Side-chain changes in a nanobody designed against a Polaromonas FmdE family protein

The target is an FmdE family protein from Polaromonas: MRFKPFTSILALILGISTSVASTAQNLAVNSDRTHDEWIALGEAVHGGFGSHIALGIRIGQDALQRLDAKRREVNVKVTEGKNSPCACVADGIMIATSASPGQKSLVVAPKTEDATYMTMIEVTHKVNGATVSYQVPASSMEPLARMNPGTSPRQRLAMVFGMPAGQLFELTGAR

The starting binder is a nanobody (VHH): DVQLQASGGGSVQAGGSLRLSCVASQNLDRFVLLGWYRQVPGSQRERVALIHREVITYAGSVEGRFTISRDNAKNSIYLQMNNLKPEDSAVYYCRAVDLGIYWGQGTQVTVSS

The two are predicted to dock like this:
């Protein structure tokens, strides 16, 4: 009788010592999904995977970590500025947070006449009402827009996940 | 920047009590979220208690036994831990959030059977 040992690799998540308690840190991109799993979700939900989807995932993960929220525990409002080419960031946020139109937990608001931002995002914790706000300026989109049309989903995701958060979006409020 | 200084940990017998304190270097009103978290070796940090404005939430395992509170005059938050159990043994951390995220250094709580 042939036995295949099922090797459960229990990843030891070593807790980081708290001796660096006063350092504000950029939040790491969530590792509960592989890059290929993120891409597959983007293709299933959005019909493709571009830089705006990767950016939406980054924003959604940052919001969950800041609010100490699990998936399905937030409401999301996405508002386009005057010059926004699409609300595609919203689909990335949906993938990261499981906020969705069917649950009435994700709303894409009417486009505004405000030209100072491409996209504004508000994420609210459903239980306690804590809200964080984000702005995506046009300057964040310029490097992403200059990628060659042949750039793969993996390359787009790697670039966006590798950029410092401050080069992608601005936290504009917490209330 | 913001510094958080946690204290009040120690060793107690099961059924005992401890009070944790966390002093912030800034006025507490600047923060949107204040809380206590705990971590056992090999696990991720888990929320114990969280304050947003007047709304307080607790982990189910500590509800009814632990109480979070704040004293704005002393820039401090507290965790009163009553009826302590061996499974409450962990390093406890305070956390504050405004546009940044700030952690206190840990304080060890050890509950003996």
């Amino acid at each position: 009788m042939r036995f295949k040992p099922f090797t459960s690799i229990l990843a030891l998540i070593l807790g980081i010592s708290t001796s660096v308690a006063s350092t504000a840190q950029n939040l790491a991109v969530n590792s509960d999904r592989t890059h290929d799993e993120w891409i597959a979700l983007g293709e299933a939900v959005h019909g493709g995977f571009g830089s705006h989807i990767a950016l939406g995932i980054r924003i959604g993960q940052d919001a969950l970590q800041r609010l100490d929220a699990k998936r399905r525990e937030v409401n999301v409002k996405v508002t386009e500025g005057k010059n926004s080419p699409c609300a595609c960031v919203a689909d990335g946020i949906m993938i990261a947070t499981s906020a969705s139109p069917g649950q009435k937990s994700l709303v894409v608001a009417p486009k505004t006449e405000d030209a100072t931002y491409m996209t504004m995002i508000e994420v609210t914790h459903k239980v306690n009402g804590a809200t964080v706000s984000y702005q995506v300026p046009a300057s964040s989109m310029e490097p992403l827009a200059r990628m060659n049309p042949g750039t793969s989903p993996r390359q787009r995701l790697a670039m966006v996940f590798g950029m410092p958060a401050g080069q992608l979006f601005e936290l504009t409020g917490a209330r | 920047d913001v510094q958080l200084q946690a204290s009040g940990g120690g060793s107690v017998q099961a059924g005992g009590s401890l009070r944790l304190s966390c002093v912030a270097s800034q006025n507490l009103d600047r923060f949107v979220l204040l809380g206590w978290y705990r971590q056992v070796p090999g696990s991720q940090r888990e929320r114990v208690a969280l304050i947003h404005r007047e709304v307080i939430t607790y982990a189910g395992s500590v509800e009814g036994r632990f109480t979070i509170s704040r004293d704005n005059a002393k820039n401090s938050i507290y965790l009163q831990m009553n009826n302590l159990k061996p499974e409450d043994s962990a390093v406890y951390y305070c956390r504050a959030v405004d546009l940044g995220i700030y952690w206190g250094q840990g304080t060890q709580v050890t509950v003996s059977s």

Residues are numbered sequentially along each chain, not by an antibody scheme. All structures and outcomes here are predicted, and none rests on measurement.

The site on the target comprises a helix end (Gln65 to Leu67), the adjoining Asp68, two strands joined by a turn (His125 to Val132), and the C-terminal strand (Leu171 to Arg175). Initially, the binder's CDR1 lies against target Ala130, CDR2 meets the turn, and CDR3 reaches the helix and terminal strand. Framework residues Tyr37 and Arg47 form a hydrogen bond and a salt bridge, respectively, with target Asp68. Every change below is in the binder.

The first candidate carries Leu33→Arg and Arg95→Asn, and is predicted to bind less readily than the starting design. Leu33 in CDR1 rests against target Leu67 and Ala130, while Arg95 in CDR3 hydrogen-bonds to the backbone of target Gln65 and Arg66. The candidate cannot be placed reliably. A charge on a nonpolar patch or a side chain too short to reach the helix could be responsible.

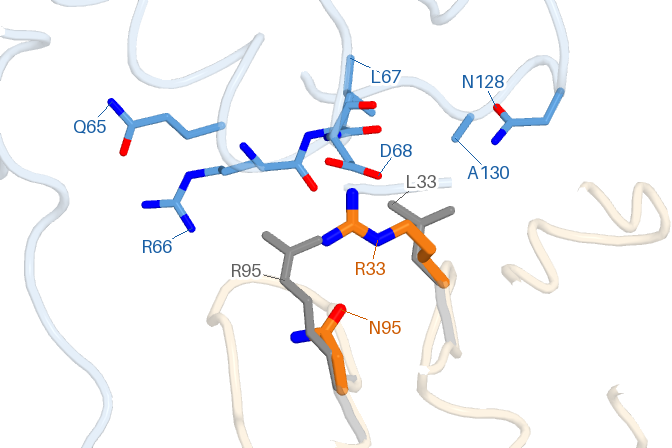
Leu33→Arg and Arg95→Asn near target Gln65 to Asp68 and Ala130, with old side chains gray, new ones orange and target residues blue. In every panel, a dashed line is a polar contact in that particular model; the description keeps to bonds found in a majority of the models.

With Val32→Met and Leu99→Tyr, the binder ends up binding better in the model. Met32 in CDR1 keeps valine's contacts with target Ala130, Ala174 and Arg175 and adds Leu67 and Val132. Tyr99 in CDR3 retains a backbone hydrogen bond to target Arg66, extends its packing from Gly173 to the stretch from Leu171 to Ala174, and hydrogen-bonds to the Thr172 backbone. The pose shifts, and the larger side chains seem to fill the site better, though their contributions cannot be separated. Both are carried forward.

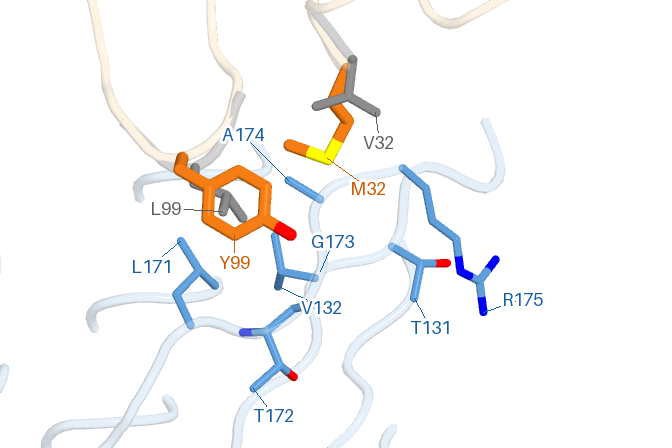
Val32→Met and Leu99→Tyr with target Val132 and Leu171 to Arg175.

The predicted outcome of His52→Thr and Ile101→Trp is a large loss of binding against the best design so far. His52 in CDR2 lies along target Asn128 to Ala130 and hydrogen-bonds to the Ala130 backbone, and Ile101 in CDR3 touches target Leu27 and Arg66. No dependable pose emerges. Threonine may fall short, or tryptophan may crowd the helix.

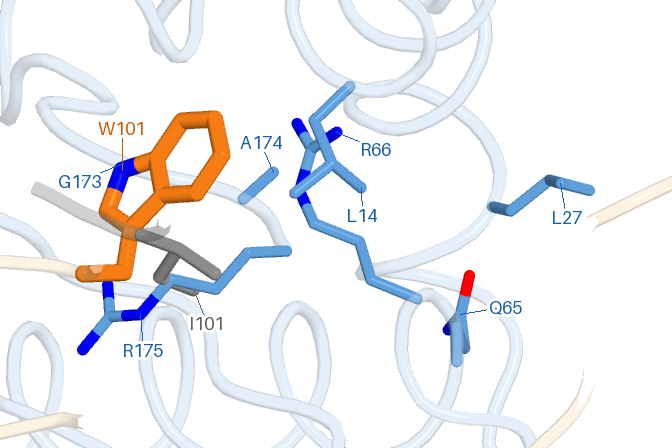
Ile101→Trp with target Leu27, Gln65 and Arg66.

According to the structural model, Arg53→Tyr with Ile101→Val sharply decreases binding and leaves the binder's placement uncertain. Arg53 in CDR2 only grazes target Arg175. Valine might lose some of isoleucine's packing against target Leu27 and Arg66, but either change could be the cause.

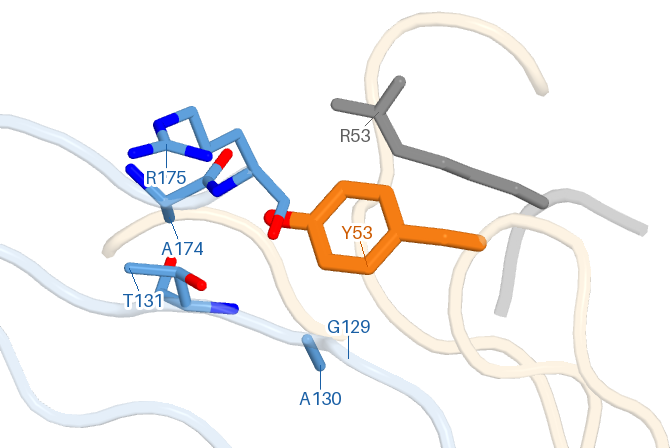
Arg53→Tyr with target Gly129 to Thr131, Ala174 and Arg175.

Gly100→Glu is predicted to render the binder less sticky toward the target. This CDR3 position only brushes target Arg66 before and after, so no salt bridge appears, and the pose shifts. Glycine may permit a loop shape that glutamate disfavors.

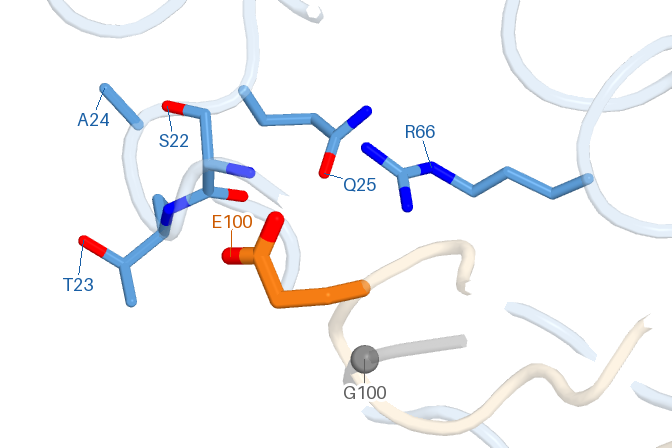
Gly100→Glu with target Ser22 to Gln25 and Arg66.

Given Asp98→Asn, the binder is expected to bind more readily. Asp98 in CDR3 makes marginal contact with target Leu171 and Ala174. Asparagine does likewise in a shifted pose and also brushes target Arg66. These contacts do not explain the gain, although removing a charge at similar size could make the loop easier to bury. Asn98 joins the best design so far.

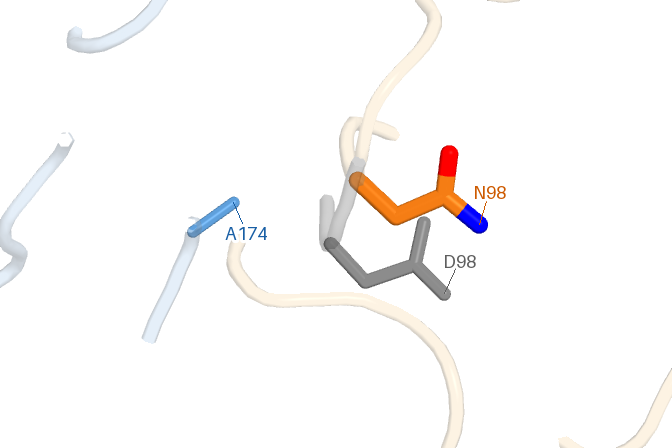
Asp98→Asn beside target Ala174.

As for Met32→Gln and His52→Tyr, the modelled binder ends up binding far worse, with no trustworthy pose. Met32 sits among target Leu67, Ala130, Val132 and Ala174, nonpolar neighbors that probably suit an amide poorly. Tyrosine may also be too large where His52 meets target Asn128 to Ala130.

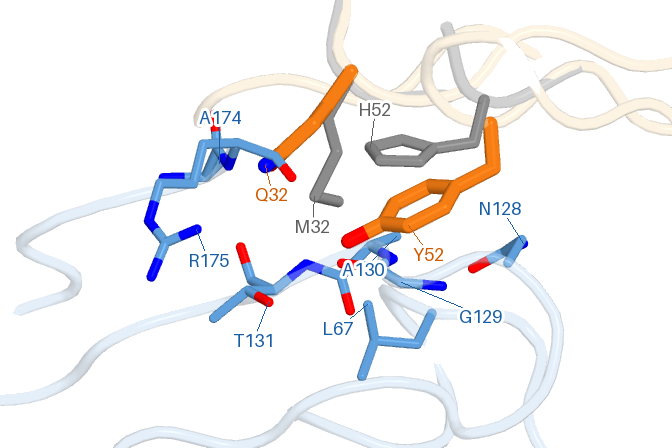
Met32→Gln and His52→Tyr with target Leu67, Asn128 to Thr131 and Ala174.

The computed outcome of Leu33→Glu and Tyr99→His is a severe loss of binding, and the new contacts cannot be assigned. Glutamate brings a charge to where leucine covers target Leu67 and Ala130. Histidine probably cannot match tyrosine's reach along the target's terminal strand or its hydrogen bond to Thr172.

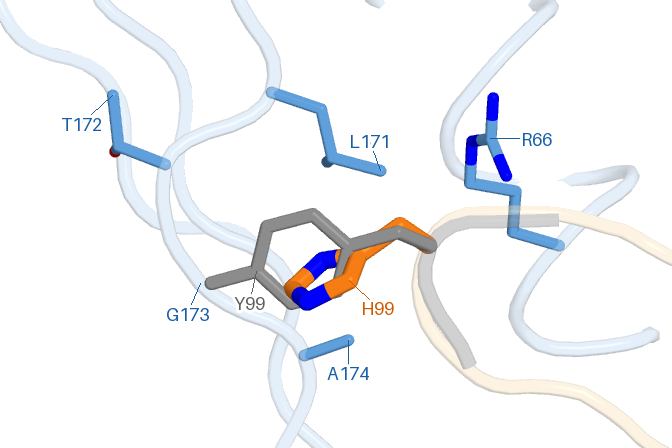
Tyr99→His with target Arg66 and Leu171 to Ala174.

In the model, Leu50→Tyr decreases binding. Leu50 in CDR2 scarcely reaches target Asn128, whereas tyrosine presses on target Asp68 and hydrogen-bonds to His125. However, the binder moves: its Leu33 leaves target Ala130, its His52 leaves target Gly129, and its Tyr99 loses the backbone hydrogen bond to target Arg66. The local gains apparently cost more elsewhere than they return.

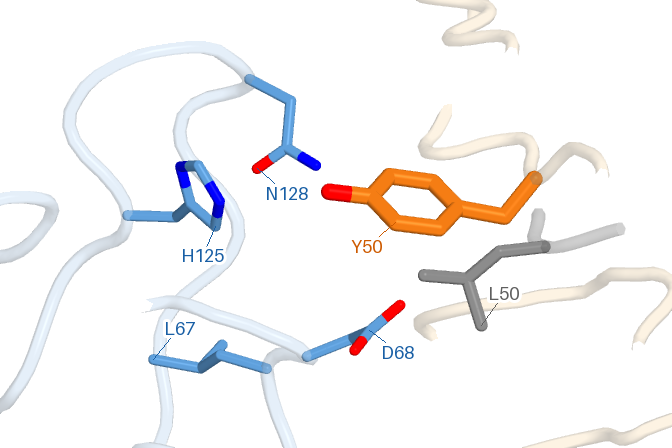
Leu50→Tyr with target Leu67, Asp68, His125 and Asn128.

Arg95→His and Tyr99→Asp together make the binder much less sticky in the prediction, which settles on no clear pose. Histidine may not reach the backbone of target Gln65 as arginine does. Aspartate removes the ring that covers target Leu171 to Ala174 and leaves a charge in its place.

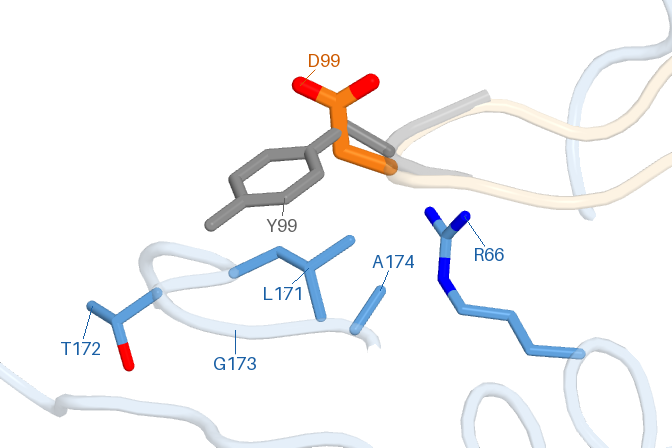
Tyr99→Asp with target Arg66 and Leu171 to Ala174.

Carrying Asn98→Tyr and Tyr102→Leu, the binder is predicted to bind far less readily. Asn98 only skims target Arg66, Leu171 and Ala174, and Tyr102 has no consistent target contact. With no reliable new pose, contacts offer little explanation, though either change might disturb the shape of CDR3.

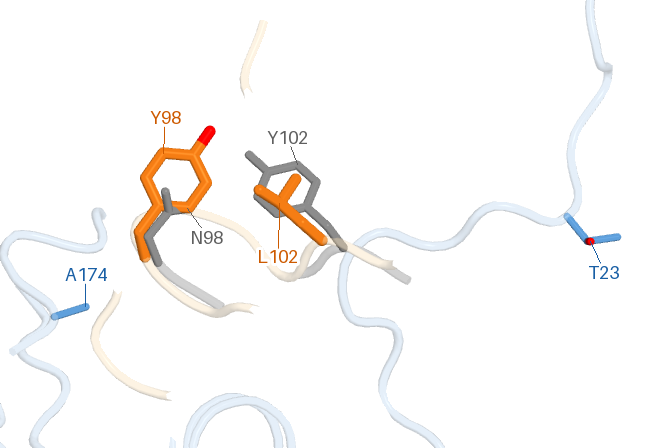
Asn98→Tyr and Tyr102→Leu with target Thr23 and Ala174.

With Tyr99→Trp alone, the binder ends up with worse predicted binding. Tryptophan keeps the backbone hydrogen bond to target Arg66 and the packing on Leu171 to Gly173, but loses the Ala174 contact and the hydrogen bond to Thr172. In the shifted pose, binder His52 gains hydrogen bonds to the backbone of target Asn128 and Arg175, evidently without compensating. Tyrosine's shape and hydroxyl seem to matter more than ring size.

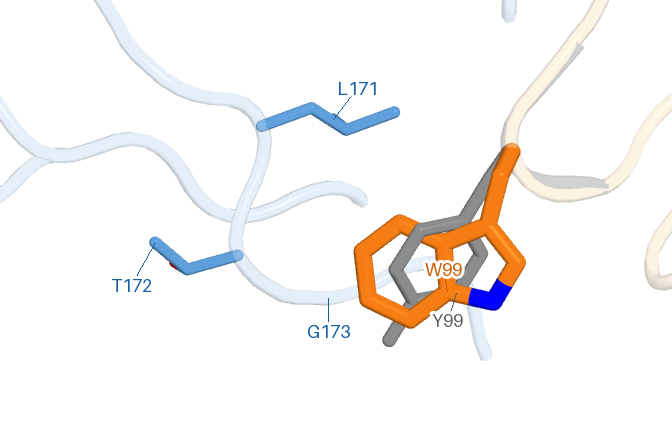
Tyr99→Trp with target Leu171, Thr172 and Gly173.

The outcome of Val55→Ile and Thr57→Ile, both in CDR2, is a predicted gain in binding. Position 55 contacts target Asn128 before and after. Thr57 hardly reaches target Val127, whereas Ile57 lies against both Val127 and Asn128. The pose shifts and binder His52 loses target Gly129, but fuller nonpolar coverage of the turn plausibly outweighs this. Both changes are carried forward, their separate effects unknown.

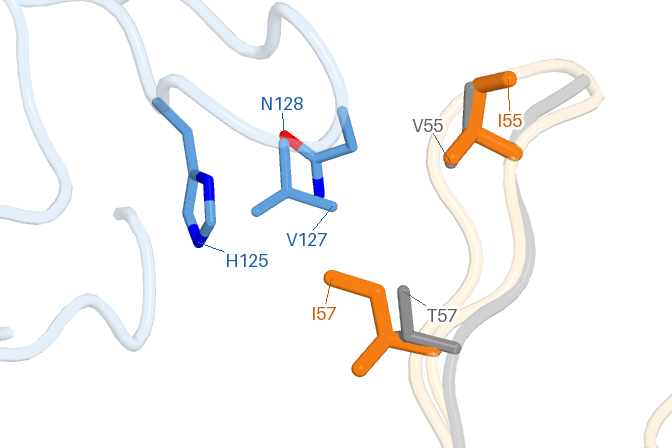
Val55→Ile and Thr57→Ile with target His125, Val127 and Asn128.

According to the model, Arg95→Glu greatly decreases binding, and no credible pose remains. Arginine donates a hydrogen bond to the backbone of target Gln65, which glutamate's side chain cannot do. A negative charge is also likely to be unfavorable near the helix-end carbonyls and target Asp68.

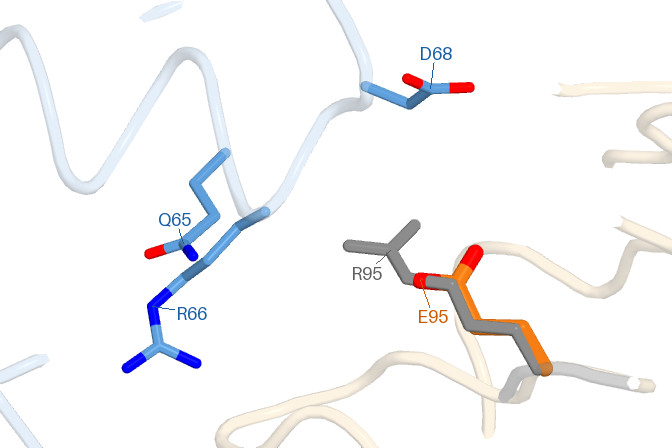
Arg95→Glu with target Gln65, Arg66 and Asp68.

Tyr102→Asp is computed to leave the binder far less sticky, with its position unresolved. Tyr102 makes no lasting contact with the target, so the interface does not account for this. The ring may instead support CDR3 from within the nanobody.

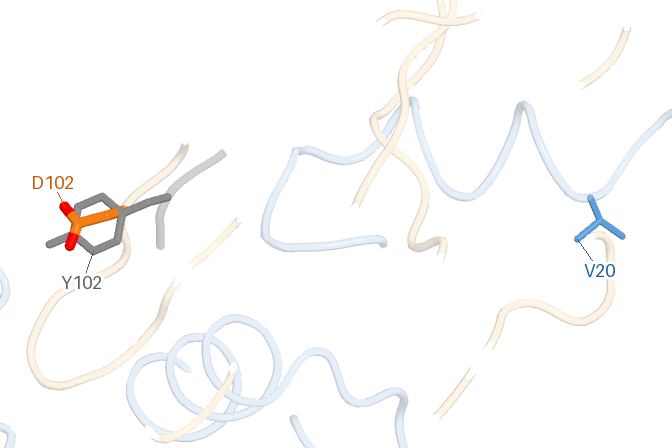
Tyr102→Asp with target Val20.

After Arg53→Met, the binder is expected to bind much less readily and cannot be placed with confidence. Arginine's faint contact with target Arg175 does not explain so large an effect. The result does suggest that replacing Arg53 could have contributed to the earlier loss alongside Ile101→Val.

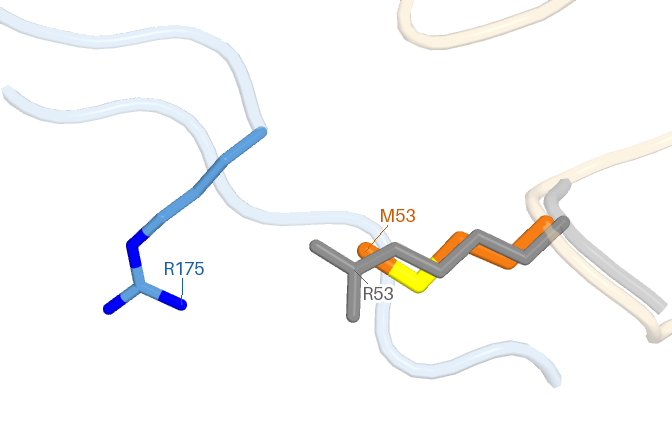
Arg53→Met beside target Arg175.

As for Leu50→Asn and Val97→Tyr, predicted binding ends up far worse, again without a dependable pose. Leu50 now lightly touches target Leu67, Asp68 and Asn128, and Val97 in CDR3 grazes target Arg66. Such slight contacts say little, although lost nonpolar support or added bulk beside the helix could be the cause.

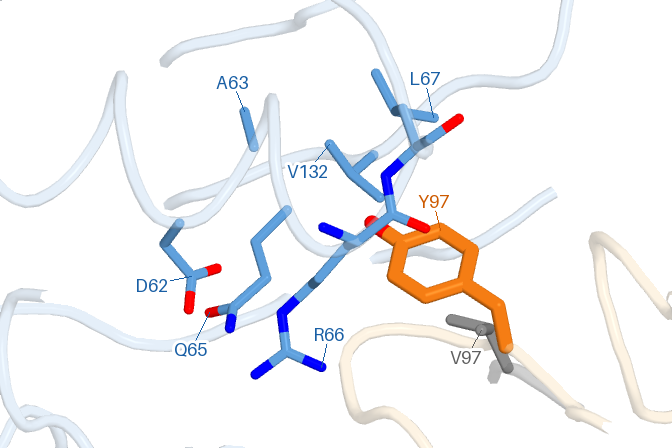
Val97→Tyr with target Asp62, Ala63 and Gln65 to Leu67.

The best design overall combines Val32→Met, Val55→Ile, Thr57→Ile, Asp98→Asn and Leu99→Tyr. It is predicted to bind far better than the starting design, with moderate confidence in the modelled interface.

Its sequence is: DVQLQASGGGSVQAGGSLRLSCVASQNLDRFMLLGWYRQVPGSQRERVALIHREIIIYAGSVEGRFTISRDNAKNSIYLQMNNLKPEDSAVYYCRAVNYGIYWGQGTQVTVSS

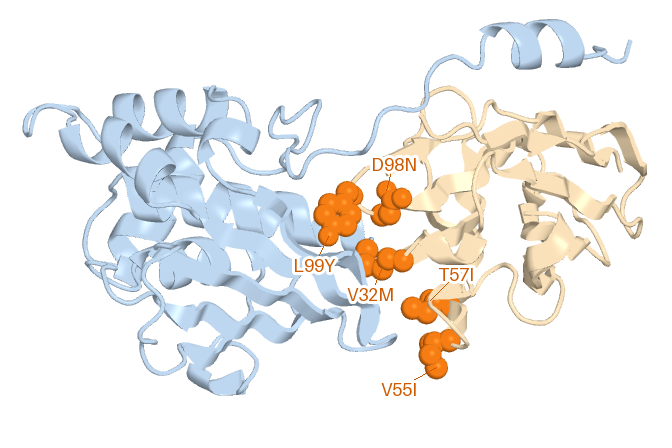
The final complex, with the target pale blue, the binder pale orange and the side chains that differ from the start as orange spheres.

Against this target, the predictions favor nonpolar packing combined with hydrogen bonds to the target's backbone. Binder Met32 and Leu33 cover the patch around target Leu67 and Ala130, while binder His52, Ile55 and Ile57 cover the turn around target Asn128. Tyrosine is the best residue tried at binder position 99, where it lies along the terminal strand and hydrogen-bonds to target Thr172. At the helix end, the favored binder has a long hydrogen-bond donor at 95, isoleucine at 101, and Tyr37 and Arg47 paired with target Asp68. Asparagine is preferred to aspartate at binder position 98.

The predictions disfavor an acid at binder positions 95, 100 or 102, tyrosine at 50 and tryptophan at 99. Polar or charged residues at 32 and 33 also look unfavorable, though that evidence comes only from paired changes. Binder Arg53 and Tyr102 are best retained despite making little or no contact with the target, since every candidate that replaces either is predicted to bind far worse.